Side-chain chemistry of a minibinder for human IFT25

The site on human intraflagellar transport protein 25 homolog (IFT25) poses a mixed chemical problem. Its aromatic rings lie among acidic and polar side chains, mostly on loops, so a binder must cover the rings without stranding their polar neighbours. The binder here has 66 residues and two helices. All structures are computed, and every effect on binding is a judgement from a modelled interface, not a measurement.

Target: MRKIDLCLSSEGSEVILATSSDEKHPPENIIDGNPETFWTTTGMFPQEFIICFHKHVRIERLVIQSYFVQTLKIEKSTSKEPVDFEQWIEKDLVHTEGQLQNEEIVAHDGSATYLRFIIVSAFDHFASVHSVSAEGTVVSNLSS

Starting binder: MTLEEIVRELKRALADYRPLYRRYEELMADGNPDMRELERVERLMREVHERWFDLLAMLVRVLRNQ

Backbone model:
Amino acid sequence: MRKIDLCLSSEGSEVILATSSDEKHPPENIIDGNPETFWTTTGMFPQEFIICFHKHVRIERLVIQSYFVQTLKIEKSTSKEPVDFEQWIEKDLVHTEGQLQNEEIVAHDGSATYLRFIIVSAFDHFASVHSVSAEGTVVSNLSS
Amino acid sequence: MTLEEIVRELKRALADYRPLYRRYEELMADGNPDMRELERVERLMREVHERWFDLLAMLVRVLRNQ
């Protein structure tokens, strides 16, 4: 039985909103499966992005790779549209000089169609998200 | 570049950015800002952004080759 990354764009997922955009480091880099690409913030915090799975999923585990992210909030929605987000996870991340951040989260109650990631604060003026992956299952034919 | 050199240059980029950002905030709060100065500060901030992101990309590559 093979586990899949529900967030990958090759699996049909999409970043549908991001509050920052840099031509060389666009939000699509978060879910492209390439460990060398990243999305970067270009303005004041908070900054956010939204991943749409384009299907109903049940998430069991999240892995987030980032740089300079301090407080991260994750909201989720099971609606057909990107509305009615509910608070799901909040983490204070650690920065270690010369290292990327790698945060692994065991998820509870992970039913979603959308995930909203809010970078509430960073350790300085810039932050980046290098990947978001979600291990879990596709739940076809469910209505929110 | 070595990991140590990249980290040093990342710190330098942030140090260059902080006074530019402070100046930007002052201009944005001014009811009648010098628009030529604002354009100059914004250009310099974009240049530091580009430098910082290039350094971060190098950091990622160095870390993956260890």
């Amino acid at each position: 039985m093979r586990k899949i990354d529900l967030c990958l764009s090759s699996e049909g997922s999409e970043v549908i909103l991001a509050t920052s955009s840099d031509e060389k480091h666009p939000p699509e880099n978060i879910i492209d499966g390439n460990p060398e690409t990243f999305w970067t913030t270009t303005g004041m915090f908070p900054q956010e992005f939204i991943i749409c799975f384009h299907k109903h999923v049940r998430i069991e585990r999240l892995v987030i790779q980032s740089y300079f992210v301090q407080t991260l909030k994750i909201e989720k929605s099971t609606s057909k549209e990107p509305v009615d987000f509910e608070q799901w996870i909040e983490k204070d991340l650690v920065h270690t000089e010369g290292q990327l951040q790698n945060e692994e989260i065991v998820a509870h109650d992970g039913s979603a169609t959308y995930l909203r990631f809010i970078i509430v604060s960073a350790f300085d003026h810039f932050a980046s998200v290098h990947s978001v992956s979600a291990e879990g299952t596709v739940v076809s034919n469910l209505s929110s | 570049m070595t990991l140590e050199e990249i980290v040093r240059e990342l710190k330098r980029a942030l140090a260059d950015y902080r006074p530019l950002y402070r100046r930007y905030e002052e201009l944005m709060a001014d009811g009648n800002p010098d628009m030529r100065e604002l354009e100059r500060v914004e250009r310099l901030m974009r240049e530091v952004h580009e430098r910082w992101f290039d350094l971060l990309a190098m950091l990622v590559r160095v870390l993956r080759n260890q």

On binder helix 1, Leu14, Tyr17 and Tyr21 cover a patch formed by target Phe68, His125 and Phe126, while Lys11 and Arg18 pair with target Glu97 and Asp124. Helix 2 lays Trp52 and Leu56 against target Tyr67 and its neighbours. Replacements always refer to the binder. Each candidate is made from and compared with the working design, the best so far, and only improvements carry forward.

The candidate p.Leu10Tyr/p.Leu14Ile is predicted to diminish binding. Leu10 only grazes target Tyr67, whereas tyrosine rests against it and forms a hydrogen bond. Ile14 keeps leucine's partners, target Phe68, Asp124 and Phe126. These contacts do not explain the decline, though β-branched isoleucine may suit the helix less well.

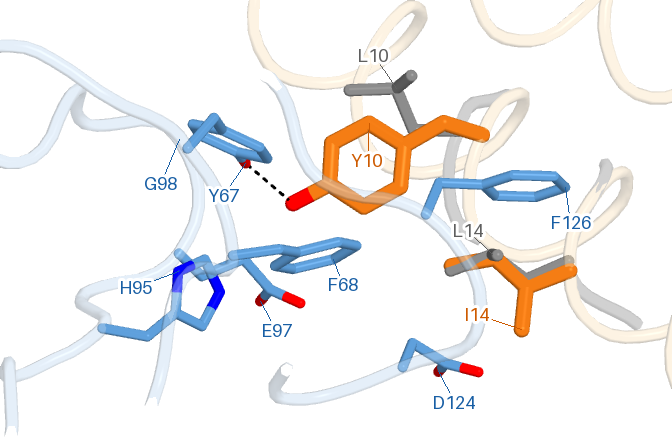
Replacements p.Leu10Tyr/p.Leu14Ile near target Tyr67, Phe68 and Phe126, with old side chains gray, new ones orange and target residues blue. In every panel, a dashed line is a polar contact in that particular model; only those that persist from model to model count as bonds in the text.

With p.Val7Tyr/p.Lys11Asn/p.Tyr21Leu, predicted binding diminishes sharply. Tyr7 gains a hydrogen bond to target His95 and Leu21 still meets target His125, but short, neutral Asn11 gives up the salt bridge to target Glu97. That loss may contribute, as may lost contacts on helix 2.

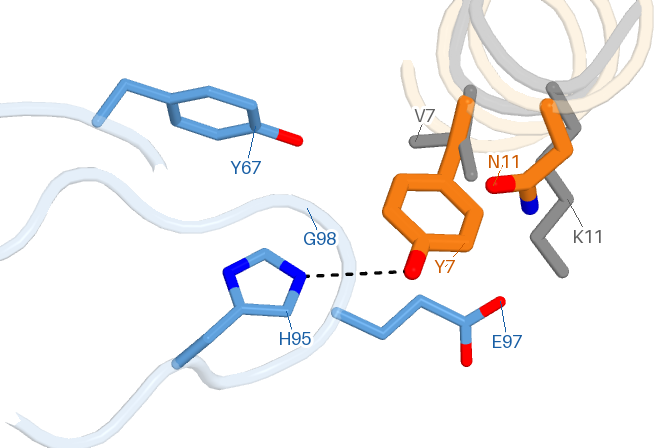
Replacements p.Val7Tyr/p.Lys11Asn beside target His95 and Glu97.

The combination p.Tyr21Phe/p.Leu59Met/p.Arg64Leu is predicted to boost binding greatly and becomes the working design. Phe21 keeps target His125 and adds target Met44. Met59 stays against target Tyr67 and Gly98, and Leu64 against target Pro35 and Glu36. Shedding a hydroxyl and a charge may make these surfaces cheaper to bury, but no single replacement can take the credit.

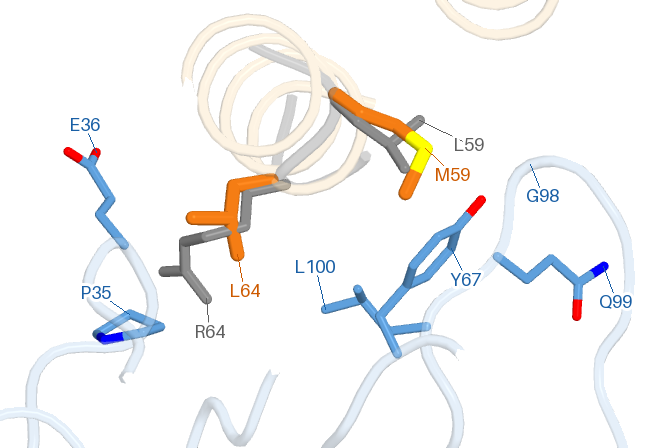
Replacements p.Leu59Met/p.Arg64Leu with target Pro35, Glu36, Tyr67 and Gly98.

A slight boost is predicted for p.Phe53Ala/p.Val60Thr, which carries forward. Ala53 keeps target Phe38 and meets His25, giving up target Thr40, Phe126 and Ala127. Thr60 leaves target Leu100 for target Glu36 and a hydrogen bond to His130. Removing the ring may let neighbours settle, since binder His49 now hydrogen-bonds to target Thr40 and binder Trp52 reaches target Ala127.

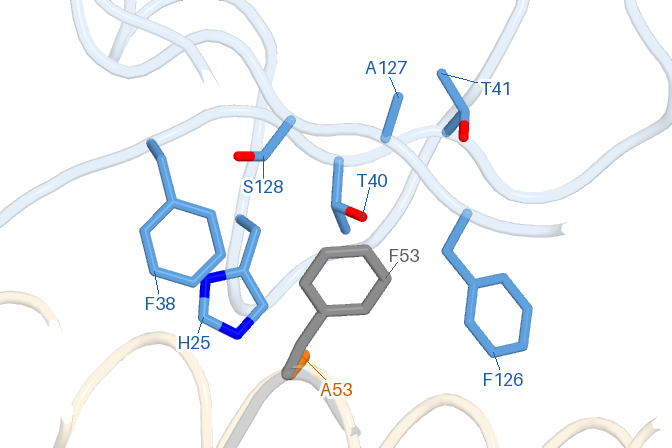
Replacement p.Phe53Ala among target His25, Phe38, Thr40 and Phe126.

The candidate p.Lys11Arg/p.Arg51Thr/p.Thr60Val leaves predicted binding essentially unchanged. Arginine preserves the salt bridge to target Glu97, and position 51 has no lasting partner either way. Val60 trades the hydrogen bond to target His130 for nonpolar contact with target Leu100, apparently an even exchange.

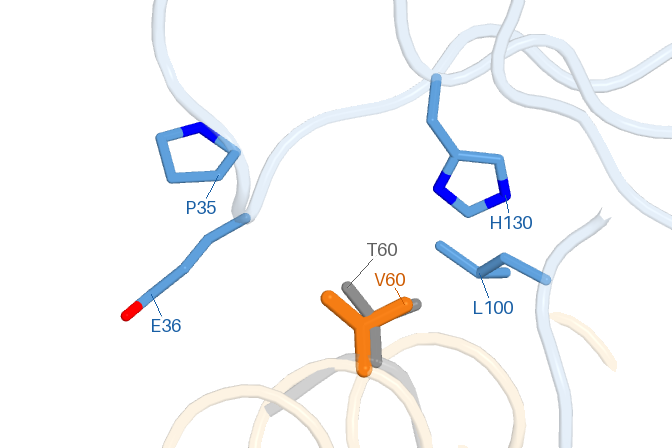
Replacement p.Thr60Val near target Leu100 and His130.

Binding is expected to diminish with p.Leu10Ala/p.His49Val/p.Ala53Trp. Val49 still touches target Phe126 but cannot make histidine's hydrogen bonds to target Thr40 and the Thr41 backbone. Ala10 loses a faint contact with target Tyr67. Trp53 extends onto target Thr40 and Phe126, yet binder Trp52, Leu56 and Met59 all lose contacts, suggesting that its bulk may unsettle the helix.

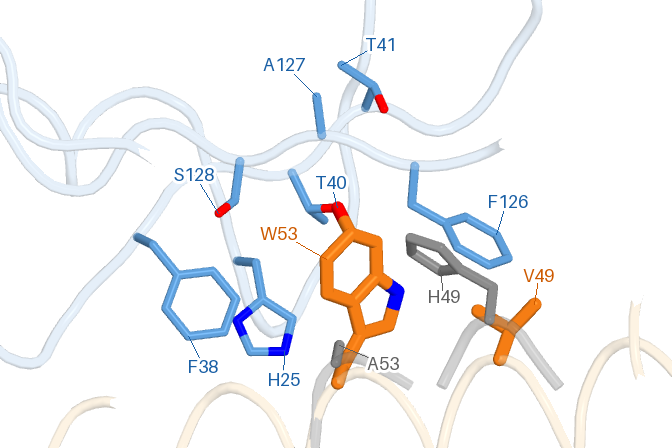
Replacements p.His49Val/p.Ala53Trp facing target Phe38, Thr40, Thr41 and Phe126.

For p.Val7Leu/p.Tyr24Trp/p.Thr60Val, predicted binding holds steady. Leu7 adds target Gly98, Trp24 reaches target Met44 where tyrosine has no stable partner, and Val60 again shifts to target Leu100. Binder Glu50 also approaches target Asp22, and repulsion between these acids may offset the added contact.

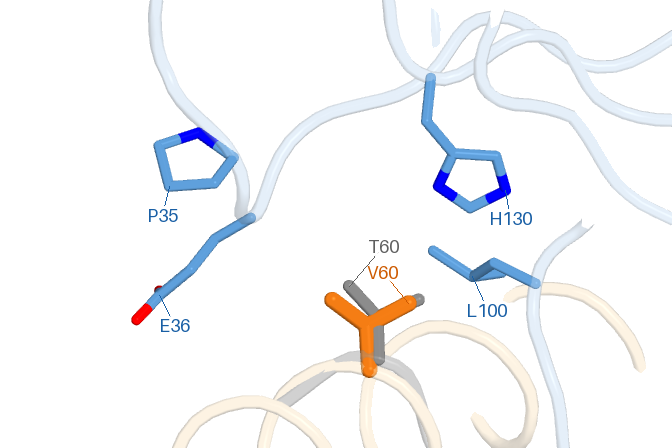
Replacement p.Thr60Val with target Glu36, Leu100 and His130.

Little change in binding is predicted for p.Trp52Phe/p.Leu63Gln. The smaller ring retains target Phe68 and Phe126 but releases target Tyr67 and Ala127. Gln63 stays beside target Gln99 and adds hydrogen bonds to the target backbone at Gly98 and Leu100, which may compensate.

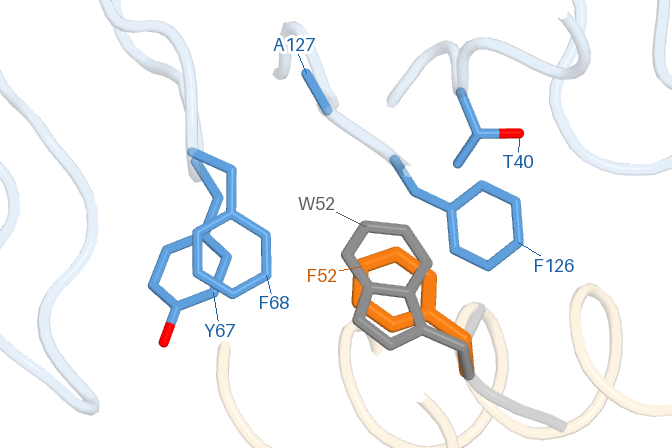
Replacement p.Trp52Phe among target Tyr67, Phe68 and Phe126.

The pair p.His49Leu/p.Leu64Met is neutral for predicted binding. Leu49 forfeits histidine's hydrogen bonds but lies against target Thr42 and Phe126, while Met64 keeps target Pro35 and loses Glu36. Those hydrogen bonds therefore seem dispensable, and their loss alone is unlikely to explain the decline of the Val49 candidate.

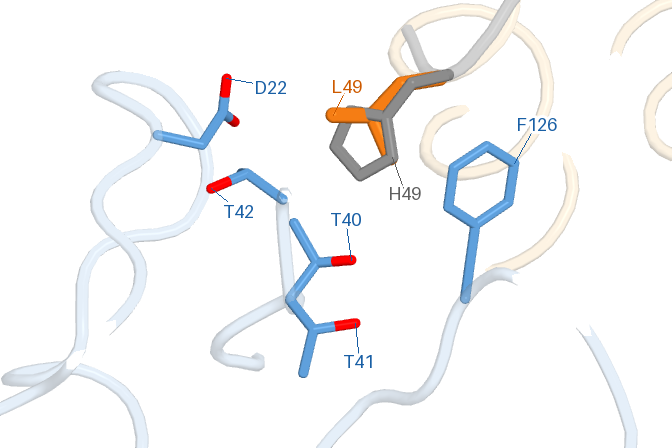
Replacement p.His49Leu beside target Thr40, Thr42 and Phe126.

With p.Phe21Ala/p.Ala57Trp/p.Met59Leu, modelled binding stays level. Ala21 loses target Met44 and scarcely reaches His125. Trp57 meets target Phe38 as alanine does, and Leu59 keeps methionine's partners. Either the ring at 21 matters little here or the larger surface at 57 makes up for it.

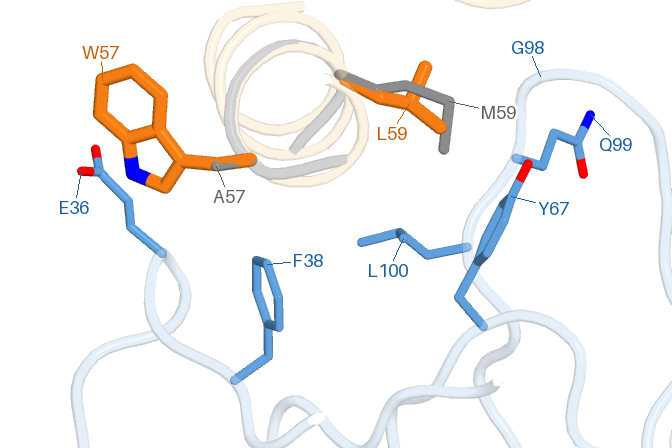
Replacements p.Ala57Trp/p.Met59Leu near target Phe38, Tyr67 and Gly98.

The candidate p.Val7Tyr/p.Leu14Tyr/p.Phe21Asn is predicted to diminish binding slightly. Tyr7 hydrogen-bonds to target His95 and Tyr14 to the backbone of target Phe126, but Asn21 loses target Met44. Binder Lys11 also loses its salt bridge to target Glu97, perhaps because the bulky tyrosines shift helix 1.

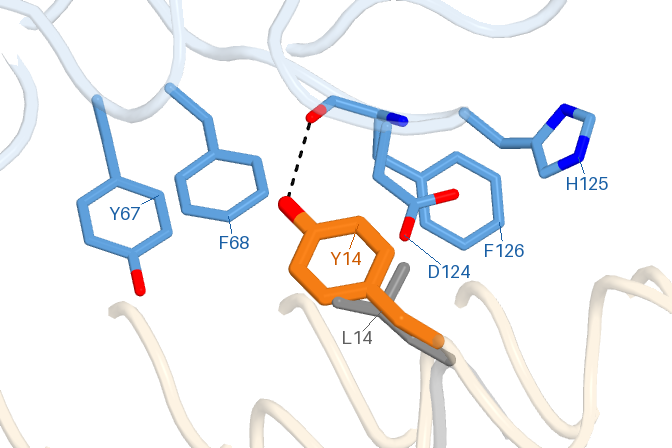
Replacement p.Leu14Tyr facing target Phe68, Asp124 and Phe126.

Predicted binding hardly moves with p.Arg12Ile/p.Thr60Val/p.Leu63Gln. Position 12 remains out of steady contact, Val60 exchanges target His130 for Leu100, and Gln63 hydrogen-bonds to the backbone of target Gly98. Again, a new polar contact at this end brings no evident net benefit.

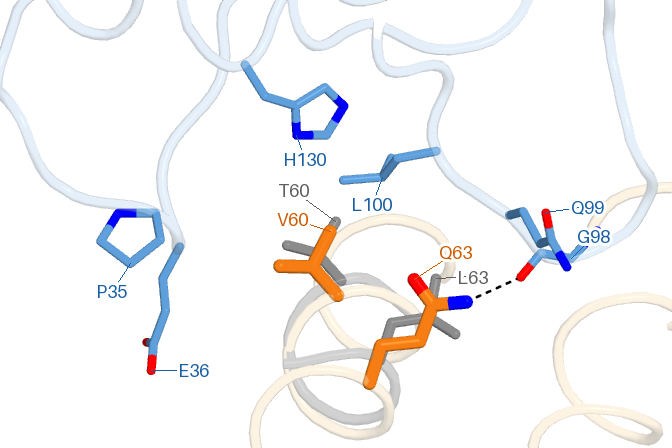
Replacements p.Thr60Val/p.Leu63Gln with target Gly98, Leu100 and His130.

The set p.Lys11Arg/p.Asn32Glu/p.Arg36Glu has no clear effect on computed binding. Arg11 maintains the pairing with target Glu97. Binder positions 32, in the loop, and 36, on helix 2, have no lasting target partners before or after, which probably explains why they accept negative charge.

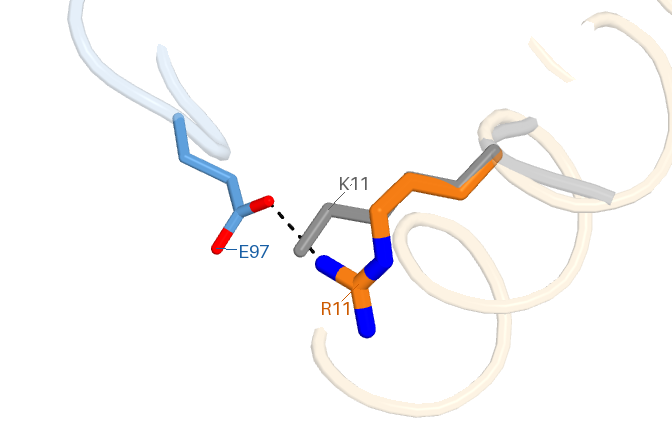
Replacement p.Lys11Arg beside target Glu97.

For p.Leu10Met/p.Lys11Arg, binding is predicted to remain comparable. Flexible methionine makes fuller contact with target Tyr67 than leucine does, and arginine conserves the salt bridge to target Glu97. Both preserve the existing chemistry, and the extra contact seems too modest to matter.

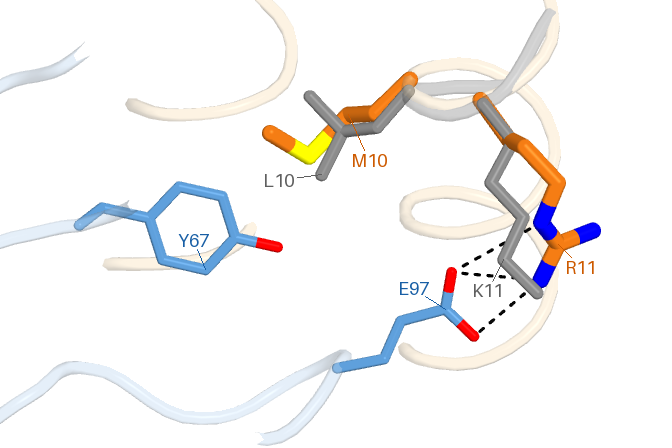
Replacements p.Leu10Met/p.Lys11Arg near target Tyr67 and Glu97.

The candidate p.Tyr24Trp/p.Ala53Thr/p.Thr60Val is predicted to boost binding slightly and becomes the working design. Trp24 gains target Met44 and Val60 returns to target Leu100. Thr53 keeps alanine's partners, adds target Thr40 and hydrogen-bonds to target His25. Since Trp24 and Val60 also occur together in a neutral candidate, Thr53 is a plausible contributor, although no variant isolates it.

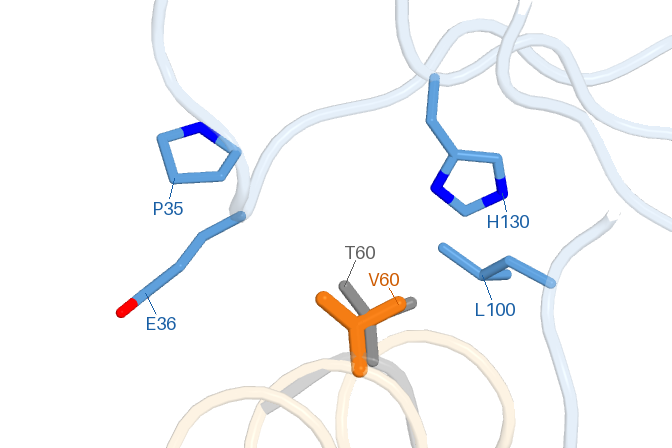
Replacement p.Thr60Val among target Pro35, Glu36, Leu100 and His130.

This design is the best overall. It differs from the start by p.Tyr21Phe/p.Tyr24Trp/p.Phe53Thr/p.Leu59Met/p.Arg64Leu and is predicted to bind far better, with a confidently modelled interface.

Final binder: MTLEEIVRELKRALADYRPLFRRWEELMADGNPDMRELERVERLMREVHERWTDLLAMMVRVLLNQ

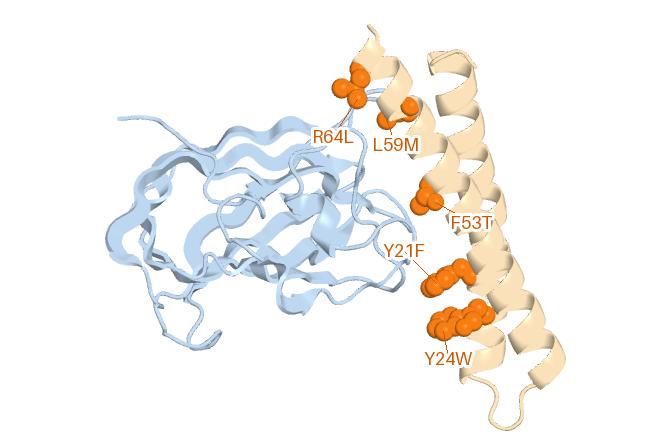
The final complex, with the target pale blue, the binder pale orange and side chains that differ from the start as orange spheres.

The predictions favor a largely nonpolar binding face edged with complementary charges. Binder Leu14, Tyr17, Trp52 and Leu56 cover the target's aromatic rings, while Lys11 or Arg11 pairs with target Glu97, Arg18 with target Asp124, and Glu50 and Asp54 with target Lys24. Of these, positions 17, 18, 50, 54 and 56 are never varied, so their roles rest on modelled contacts alone. The largest gain comes with Phe21, Met59 and Leu64 together. Position 53 appears to prefer a small side chain, alanine or threonine, while 49 accommodates histidine or leucine, 52 tryptophan or phenylalanine, and 60 valine or threonine.

The predictions caution against tyrosine at 7, tyrosine or alanine at 10, isoleucine or tyrosine at 14, loss of the salt bridge at 11, and Val49 with Trp53, although each warning comes from combined replacements. They favor a close fit across both helices over extra bulk or hydrogen bonds that come at the expense of existing contacts.